# Designing a nanobody against Elongin-B

The target is Elongin-B, a protein with a ubiquitin-like fold that partners with Elongin-C.

Target sequence: MDVFLMIRRHKTTIFTDAKESTTVYELKRIVEGILKRPPEDQRLYKDDQLLEDSKTLGDCGFTSLTARPQAPATVGLAFRVNDEMFEQLHIEAFSSPPELPDVMKPQDSGSTANEQAVQ

Starting nanobody sequence: EVQLVESGGGVVQPGGSLRLSCAASGFTVGDYKMSWVRQAPGKGPEWVSWIEAKSGDTFYADSVKGRFTISRDNSKNTLYLQMNSLRPEDTALYYCARDYSSSDGRRVYYSSQGTLVTVSS

Backbone model:
Amino acid sequence: MDVFLMIRRHKTTIFTDAKESTTVYELKRIVEGILKRPPEDQRLYKDDQLLEDSKTLGDCGFTSLTARPQAPATVGLAFRVNDEMFEQLHIEAFSSPPELPDVMKPQDSGSTANEQAVQ
Amino acid sequence: EVQLVESGGGVVQPGGSLRLSCAASGFTVGDYKMSWVRQAPGKGPEWVSWIEAKSGDTFYADSVKGRFTISRDNSKNTLYLQMNSLRPEDTALYYCARDYSSSDGRRVYYSSQGTLVTVSS
């Protein structure tokens, strides 16, 4: 079963597909190929929960129903900063007007409200 | 550190044109497949156009073919997207991305910045 993920750290995003059977460790190897940091220097998170290398994405709660191409699930990423410590998880918001629920991204919400039934 | 900074977005009327730019640093744009990926409100990412690393061959999604043109300037380390005949459905955040996609799946690296394109009457 395919899952679609955004692996996010600071301003960086990696969009990737994977399988529910993909392990957290395998996902760290994908990150290594792109960001050049080995798995032992990575921590992956679902929300605030640290994910264990041996668990599958499915075991961590990423399913084809919740991690879809149109609404990919977020995996948090933090890097080791020294032999003893990892940085705190921090994900920069996507660049857009302030995310105000009542305005729903002012320009997008205004235009989108006319078309929300379609897209 | 690899950085991709998009610019050139704005508000235009249907039928209008915009040119997006992506300034890259920390790598040479000609060494990687580069793409423009857009995300409309409430939708997942859509690969709009891409350019192959060495050959420079260009490709387009059917939804933009004939209207958009991707290009790069390796001397300025910059990727471009010329958007003509814009339509309301082109409204989205546009990201330039280093594209690692293959027959095995979609995989792209991009920033959370992007540049907003709004097409409204």

The site centres on a target strand running from T12 to D17. Nearby lie the hydrophobic helix residues I30, I34 and L35, and a loop carrying F94 and S95. The nanobody lines up along the strand through backbone hydrogen bonds from its R106, V108 and Y110.

All structures and binding effects here are inferred by computation, and none is observed in an experiment. Residues are numbered sequentially along each chain, without an antibody numbering scheme. Each variant is built from and compared with the reference, meaning the best design so far.

## 1. Y to I at position 100

Y to I at position 100 is worth a look, because it greatly impairs predicted binding. In the reference, binder Y100 rests against target I34. Isoleucine is also hydrophobic, yet the variant has no reliable pose, which suggests that the ring's shape or reach matters.

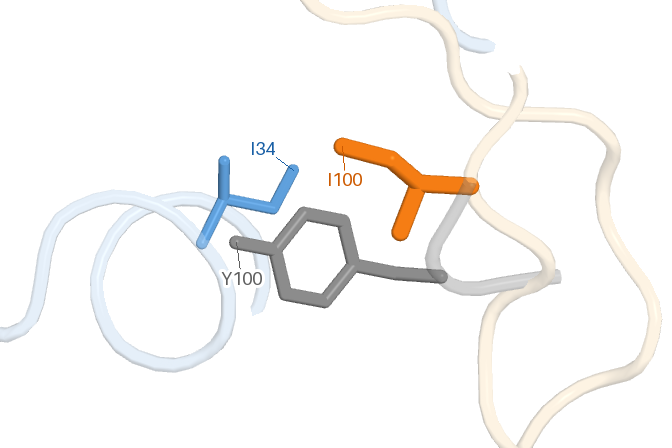
Y to I at position 100, with the old side chain in gray, the new one in orange and target I34 in blue. These views use one predicted model apiece and draw its polar contacts as dashes; a bond that most other predictions lack is treated as absent in the text.

## 2. R to F at position 107

When introduced into this binder, R to F at position 107 impairs modelled binding. Binder R107 hydrogen-bonds to target T16 and lies against I30 and I34. Phenylalanine's side chain cannot form that bond, which may be why the variant cannot be placed with confidence.

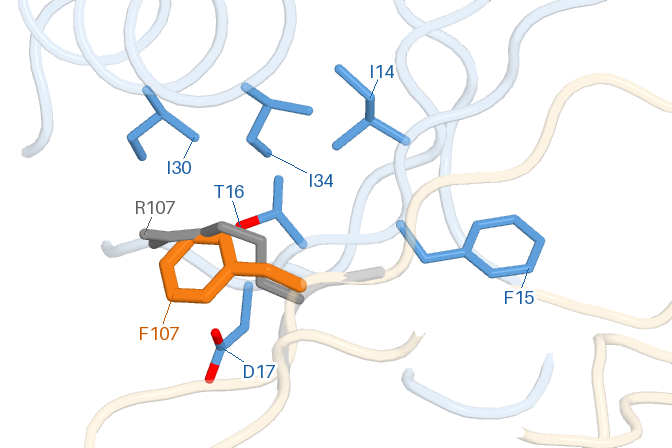
R to F at position 107, with target T16, I30 and I34.

## 3. Y to D at position 109

In silico, affinity declines sharply with Y to D at position 109. Binder Y109 contacts target T12, I34 and L35, whereas the aspartate variant has no dependable pose. A short, charged side chain probably suits this largely nonpolar patch poorly.

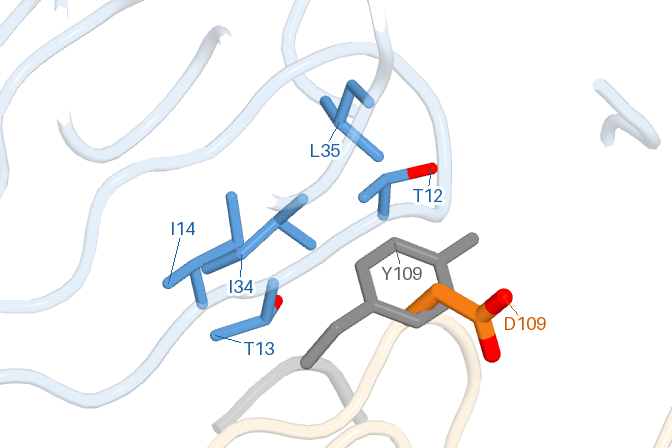
Y to D at position 109, with target T12, I34 and L35.

## 4. Y to G at position 100

In the modelled complex, Y to G at position 100 is a strongly affinity-reducing change. Glycine removes the side chain that meets target I34, and the binder's placement becomes uncertain. Lost packing and a floppier loop could both contribute.

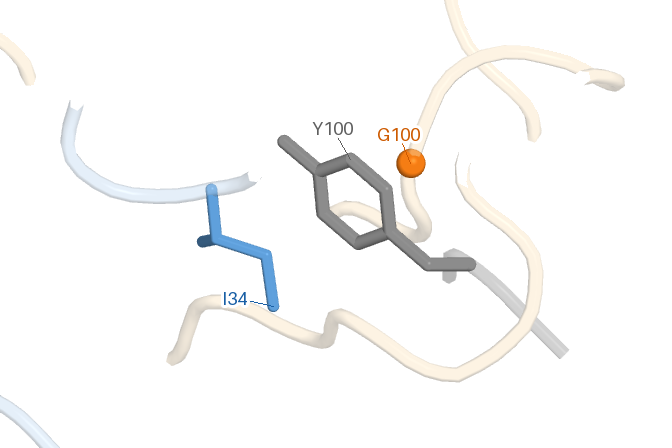
Y to G at position 100 beside target I34, with the variant laid onto the reference pose.

## 5. Y to V at position 109

Computed against the reference, Y to V at position 109 is strongly negative for binding. No trustworthy pose emerges. Valine is nonpolar but short and branched near the backbone, so it may fail to span the surface that tyrosine covers on target T12, I34 and L35.

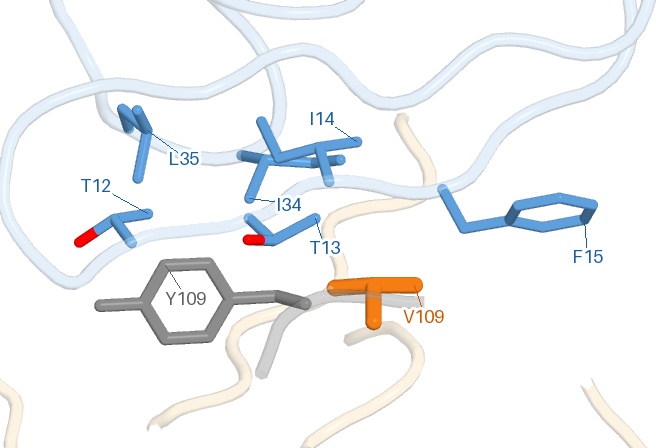
Y to V at position 109, laid onto the reference pose, with target T12, I34 and L35.

## 6. V to D at position 108

The binder bearing V to D at position 108 is predicted to stick less well than the reference. Binder V108 pairs its backbone with that of target F15, while the variant's pose is unresolved. Aspartate is a poor strand former and may disturb this pairing.

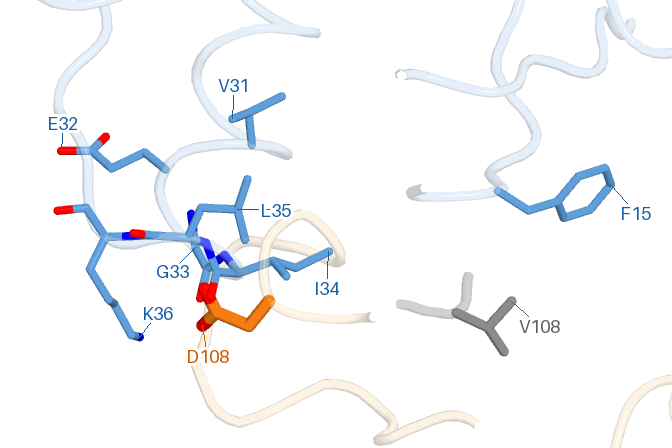
V to D at position 108, laid onto the reference pose, with target residues including F15 and I34.

## 7. R to Q at position 106

R to Q at position 106 deserves a look, because it severely impairs computed binding. Binder R106 leans on target F15 and hydrogen-bonds through its backbone to D17. Losing a positive charge near that aspartate may hurt, but there is no reliable pose in which to check this.

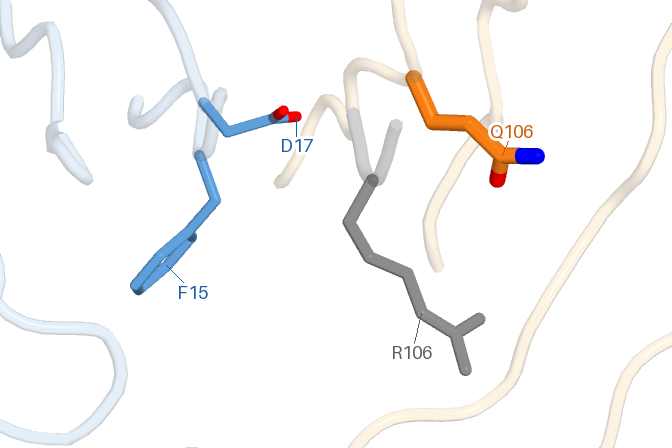
R to Q at position 106, with target F15 and D17.

## 8. Y to M at position 109

When introduced into this binder, Y to M at position 109 greatly improves predicted binding. Methionine keeps the contacts with target T12 and I34 and exchanges L35 for I14. Its flexible, unbranched side chain plausibly fits between strand and helix better than a ring does.

The gain comes despite lost backbone hydrogen bonds from binder G44 to target Q70 and from binder R106 to the target D17 side chain. This variant becomes the reference.

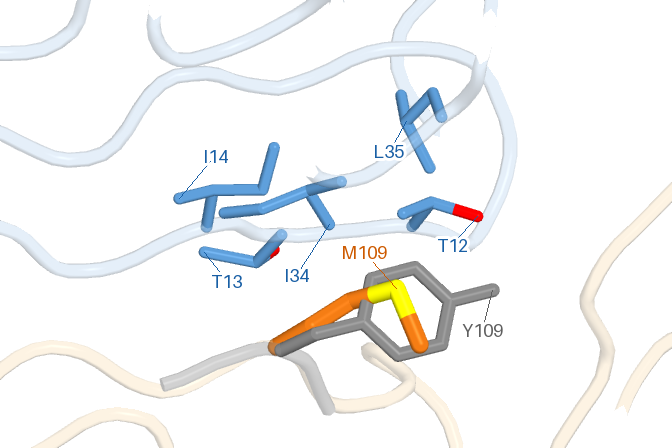
Y to M at position 109, with target T12, I14, I34 and L35.

## 9. M to W at position 109

In silico, affinity falls far below the reference with M to W at position 109. Where methionine contacts target T12, I14 and I34, tryptophan lies against F15 and pairs with its backbone. The pose shifts, and binder R107 leaves target T16, I30 and I34 to bond with D17. The bulky ring apparently pushes the strand pairing out of register, so M109 stays.

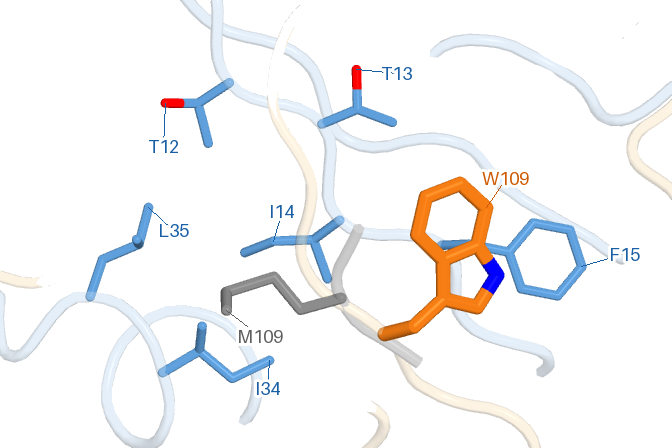
M to W at position 109, with target T12, I14, F15 and I34.

## 10. R to K at position 107

In the modelled complex, R to K at position 107 is an affinity-reducing change. Lysine still touches target I30 but loses arginine's hydrogen bond to T16 and its packing against T16 and I34. A new contact between binder L116 and target P97 does not compensate. Positive charge alone seems insufficient here.

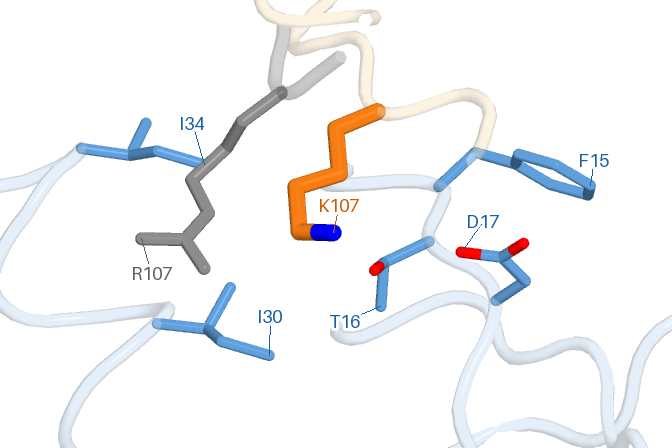
R to K at position 107, with target T16, I30 and I34.

## 11. Y to P at position 100

Computed against the reference, Y to P at position 100 is heavily negative for binding. Proline removes the ring that meets target I34 and constrains the backbone, and no convincing pose results. Since isoleucine and glycine also fare badly, the missing tyrosine is the simplest explanation.

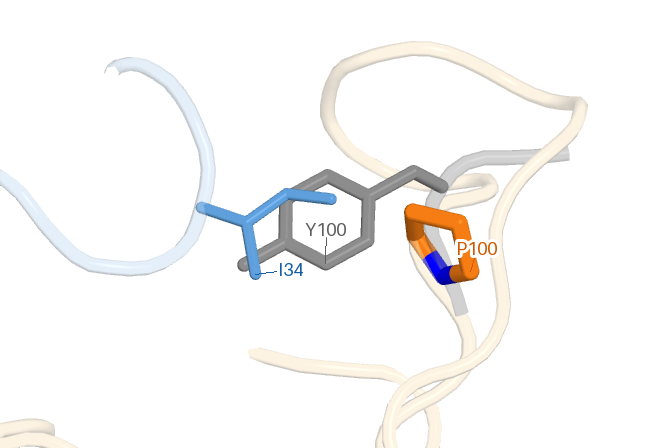
Y to P at position 100, with target I34.

## 12. R to I at position 107

The binder bearing R to I at position 107 is expected to stick far less well than the reference. Its placement is uncertain. Isoleucine might seem a match for target I30 and I34, but it lacks arginine's reach and cannot hydrogen-bond to T16 through its side chain, which probably matters more.

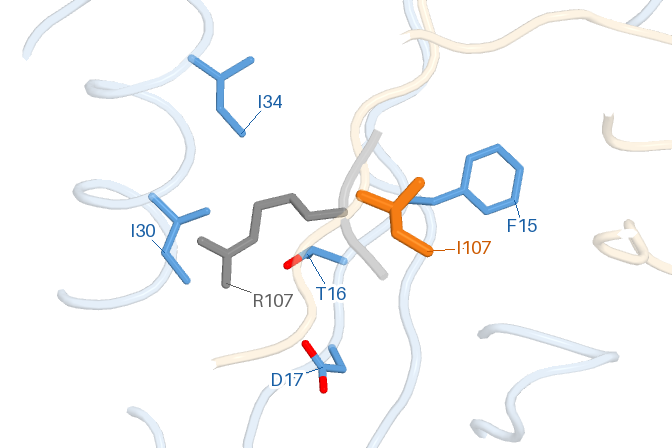
R to I at position 107, with target T16, I30 and I34.

## 13. G to R at position 105

G to R at position 105 is worth a look, because it improves predicted binding. Both residues only graze target D17, so direct contact does not explain the gain. Elsewhere, the backbone of binder R106 regains its bond to the target D17 side chain, and binder L116 meets target P97. A less flexible loop or extra positive charge near D17 may help. The new reference carries R105 and M109.

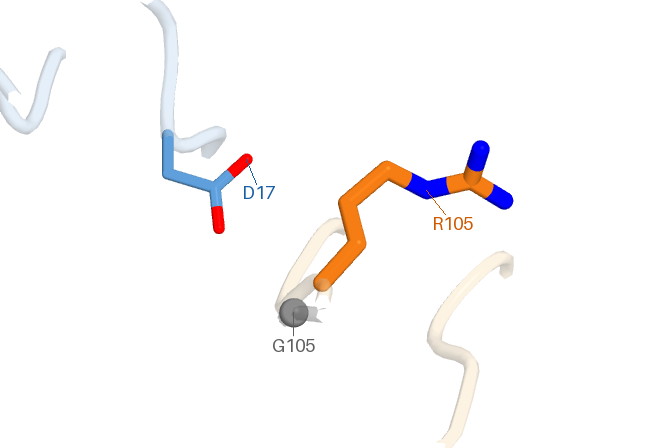
G to R at position 105, with target D17.

## 14. V to L at position 108

When introduced into this binder, V to L at position 108 improves modelled binding. Leucine keeps valine's backbone pairing with target F15. The pose shifts, and binder R98 loses a hydrogen bond to the backbone of target I34. These contacts leave the improvement unexplained. L108 joins R105 and M109 in the reference.

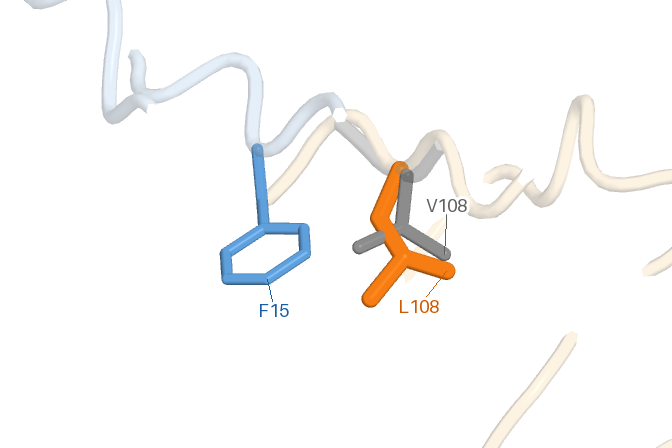
V to L at position 108, with target F15.

## 15. S to D at position 103

In silico, affinity with S to D at position 103 is about on par with the reference. Although the pose shifts, neither residue makes lasting contact with the target, which may explain the tolerance. The reference keeps S103.

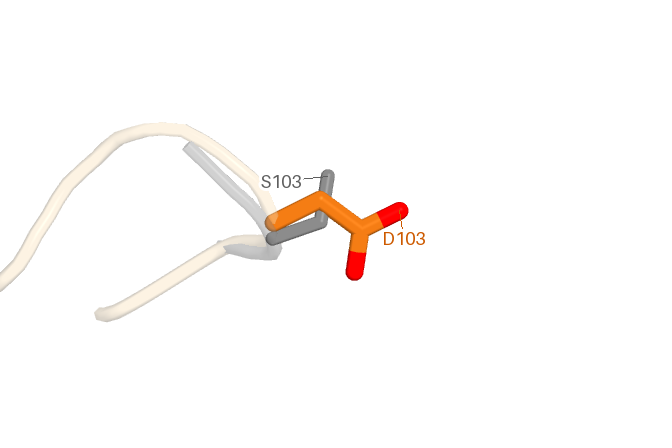
S to D at position 103, with no target residue close enough to be drawn.

## 16. R to G at position 106

In the modelled complex, R to G at position 106 reduces affinity. In a shifted pose, glycine still pairs with the backbone of target D17 but loses the bond to its side chain. As with glutamine, the missing charge may matter, and glycine could also loosen the loop.

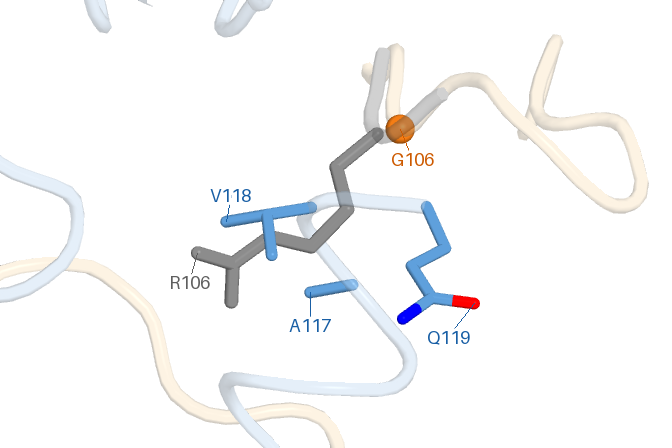
R to G at position 106, with the old binder laid onto the new pose and target A117, V118 and Q119 drawn.

## 17. R to V at position 107

Computed against the reference, R to V at position 107 is negative for binding. Arginine's hold on target T16, I30 and I34 gives way to glancing contact with I14, F15, T16 and I34. As the pose shifts, binder R105 gains a salt bridge to target D17, while binder R106 loses its bond to that side chain. Valine appears too short to replace arginine.

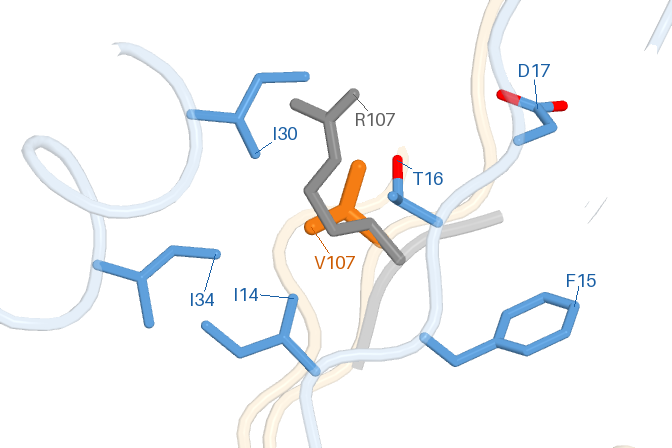
R to V at position 107, with target I14, F15, T16, I30 and I34.

## 18. Y to I at position 110

The binder bearing Y to I at position 110 is predicted to hold the target less well than the reference. Isoleucine keeps the backbone bond to target T13 and the packing against T13 and F94, and it adds F15.

The pose shifts, bringing binder L93, L108 and Q113 into contact with target F94, F15 and A93, respectively. However, binder W47 comes off target F15, and binder S112 stops packing against target K11 and F94. The lost contacts may be worth more than the new ones.

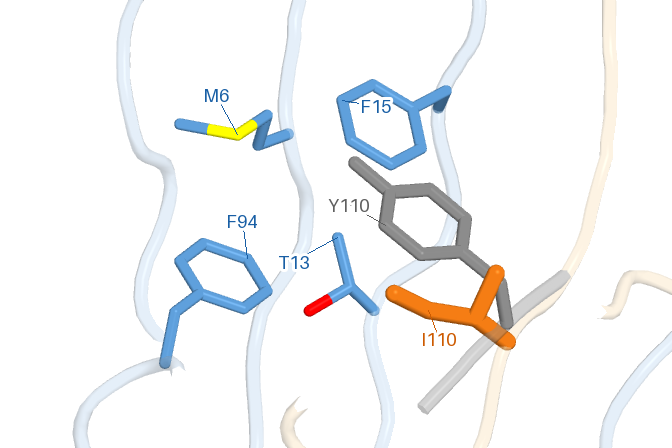
Y to I at position 110, with target M6, T13, F15 and F94.

## 19. R to S at position 107

R to S at position 107 merits a look, because it impairs computed binding. Serine only brushes target I14, F15, T16 and I34, without arginine's hydrogen bond or packing. In the shifted pose binder R105 reaches target I30, but this seems a poor substitute, and the reference keeps R107.

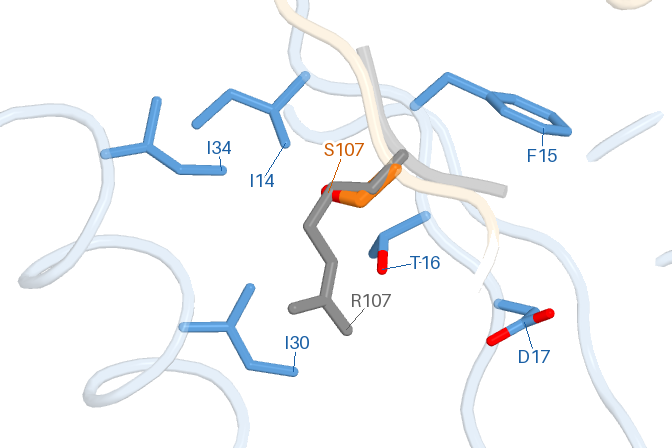
R to S at position 107, with target I14, F15, T16, I30 and I34.

## The final design and what the target wants

The best design is variant 14, which combines G to R at position 105, V to L at position 108 and Y to M at position 109. Its predicted binding is far better than that of the starting nanobody, and its interface is modelled with confidence.

Final sequence: EVQLVESGGGVVQPGGSLRLSCAASGFTVGDYKMSWVRQAPGKGPEWVSWIEAKSGDTFYADSVKGRFTISRDNSKNTLYLQMNSLRPEDTALYYCARDYSSSDRRRLMYSSQGTLVTVSS

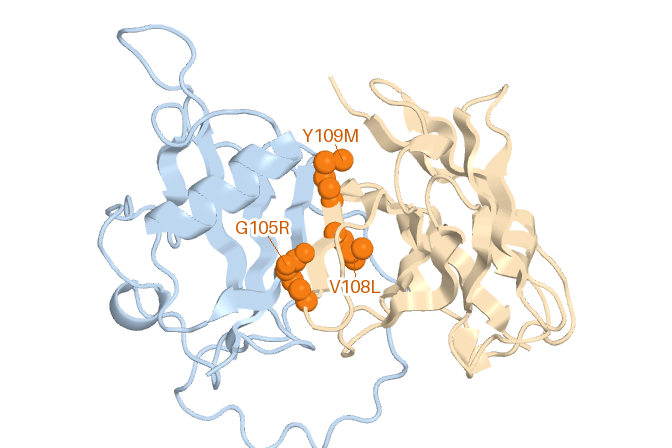
The final complex, with the target in pale blue, the binder in pale orange and the side chains that differ from the start as orange spheres.

The predictions favor a binder that pairs its backbone along the target strand, with binder positions 106, 108, 110 and 112 meeting target D17, F15, T13 and K11. Around this pairing, binder P45 and W47 cover target F15, and binder Y95, Y110 and S112 contact target F94.

Toward the target helix, they favor tyrosine at binder position 100 against I34, arginine at 107 to combine a hydrogen bond to T16 with packing on I30 and I34, and flexible, nonpolar methionine at 109 against T12, I14 and I34. Among the residues tried, they also prefer arginine at 105 and 106 near target D17, leucine at 108 and tyrosine at 110.

The predictions argue against replacing binder Y100, R106, R107 or Y110, even by a swap as conservative as lysine at 107. They also disfavor aspartate at 108 or 109, and side chains at 109 as short as valine or as bulky as tryptophan.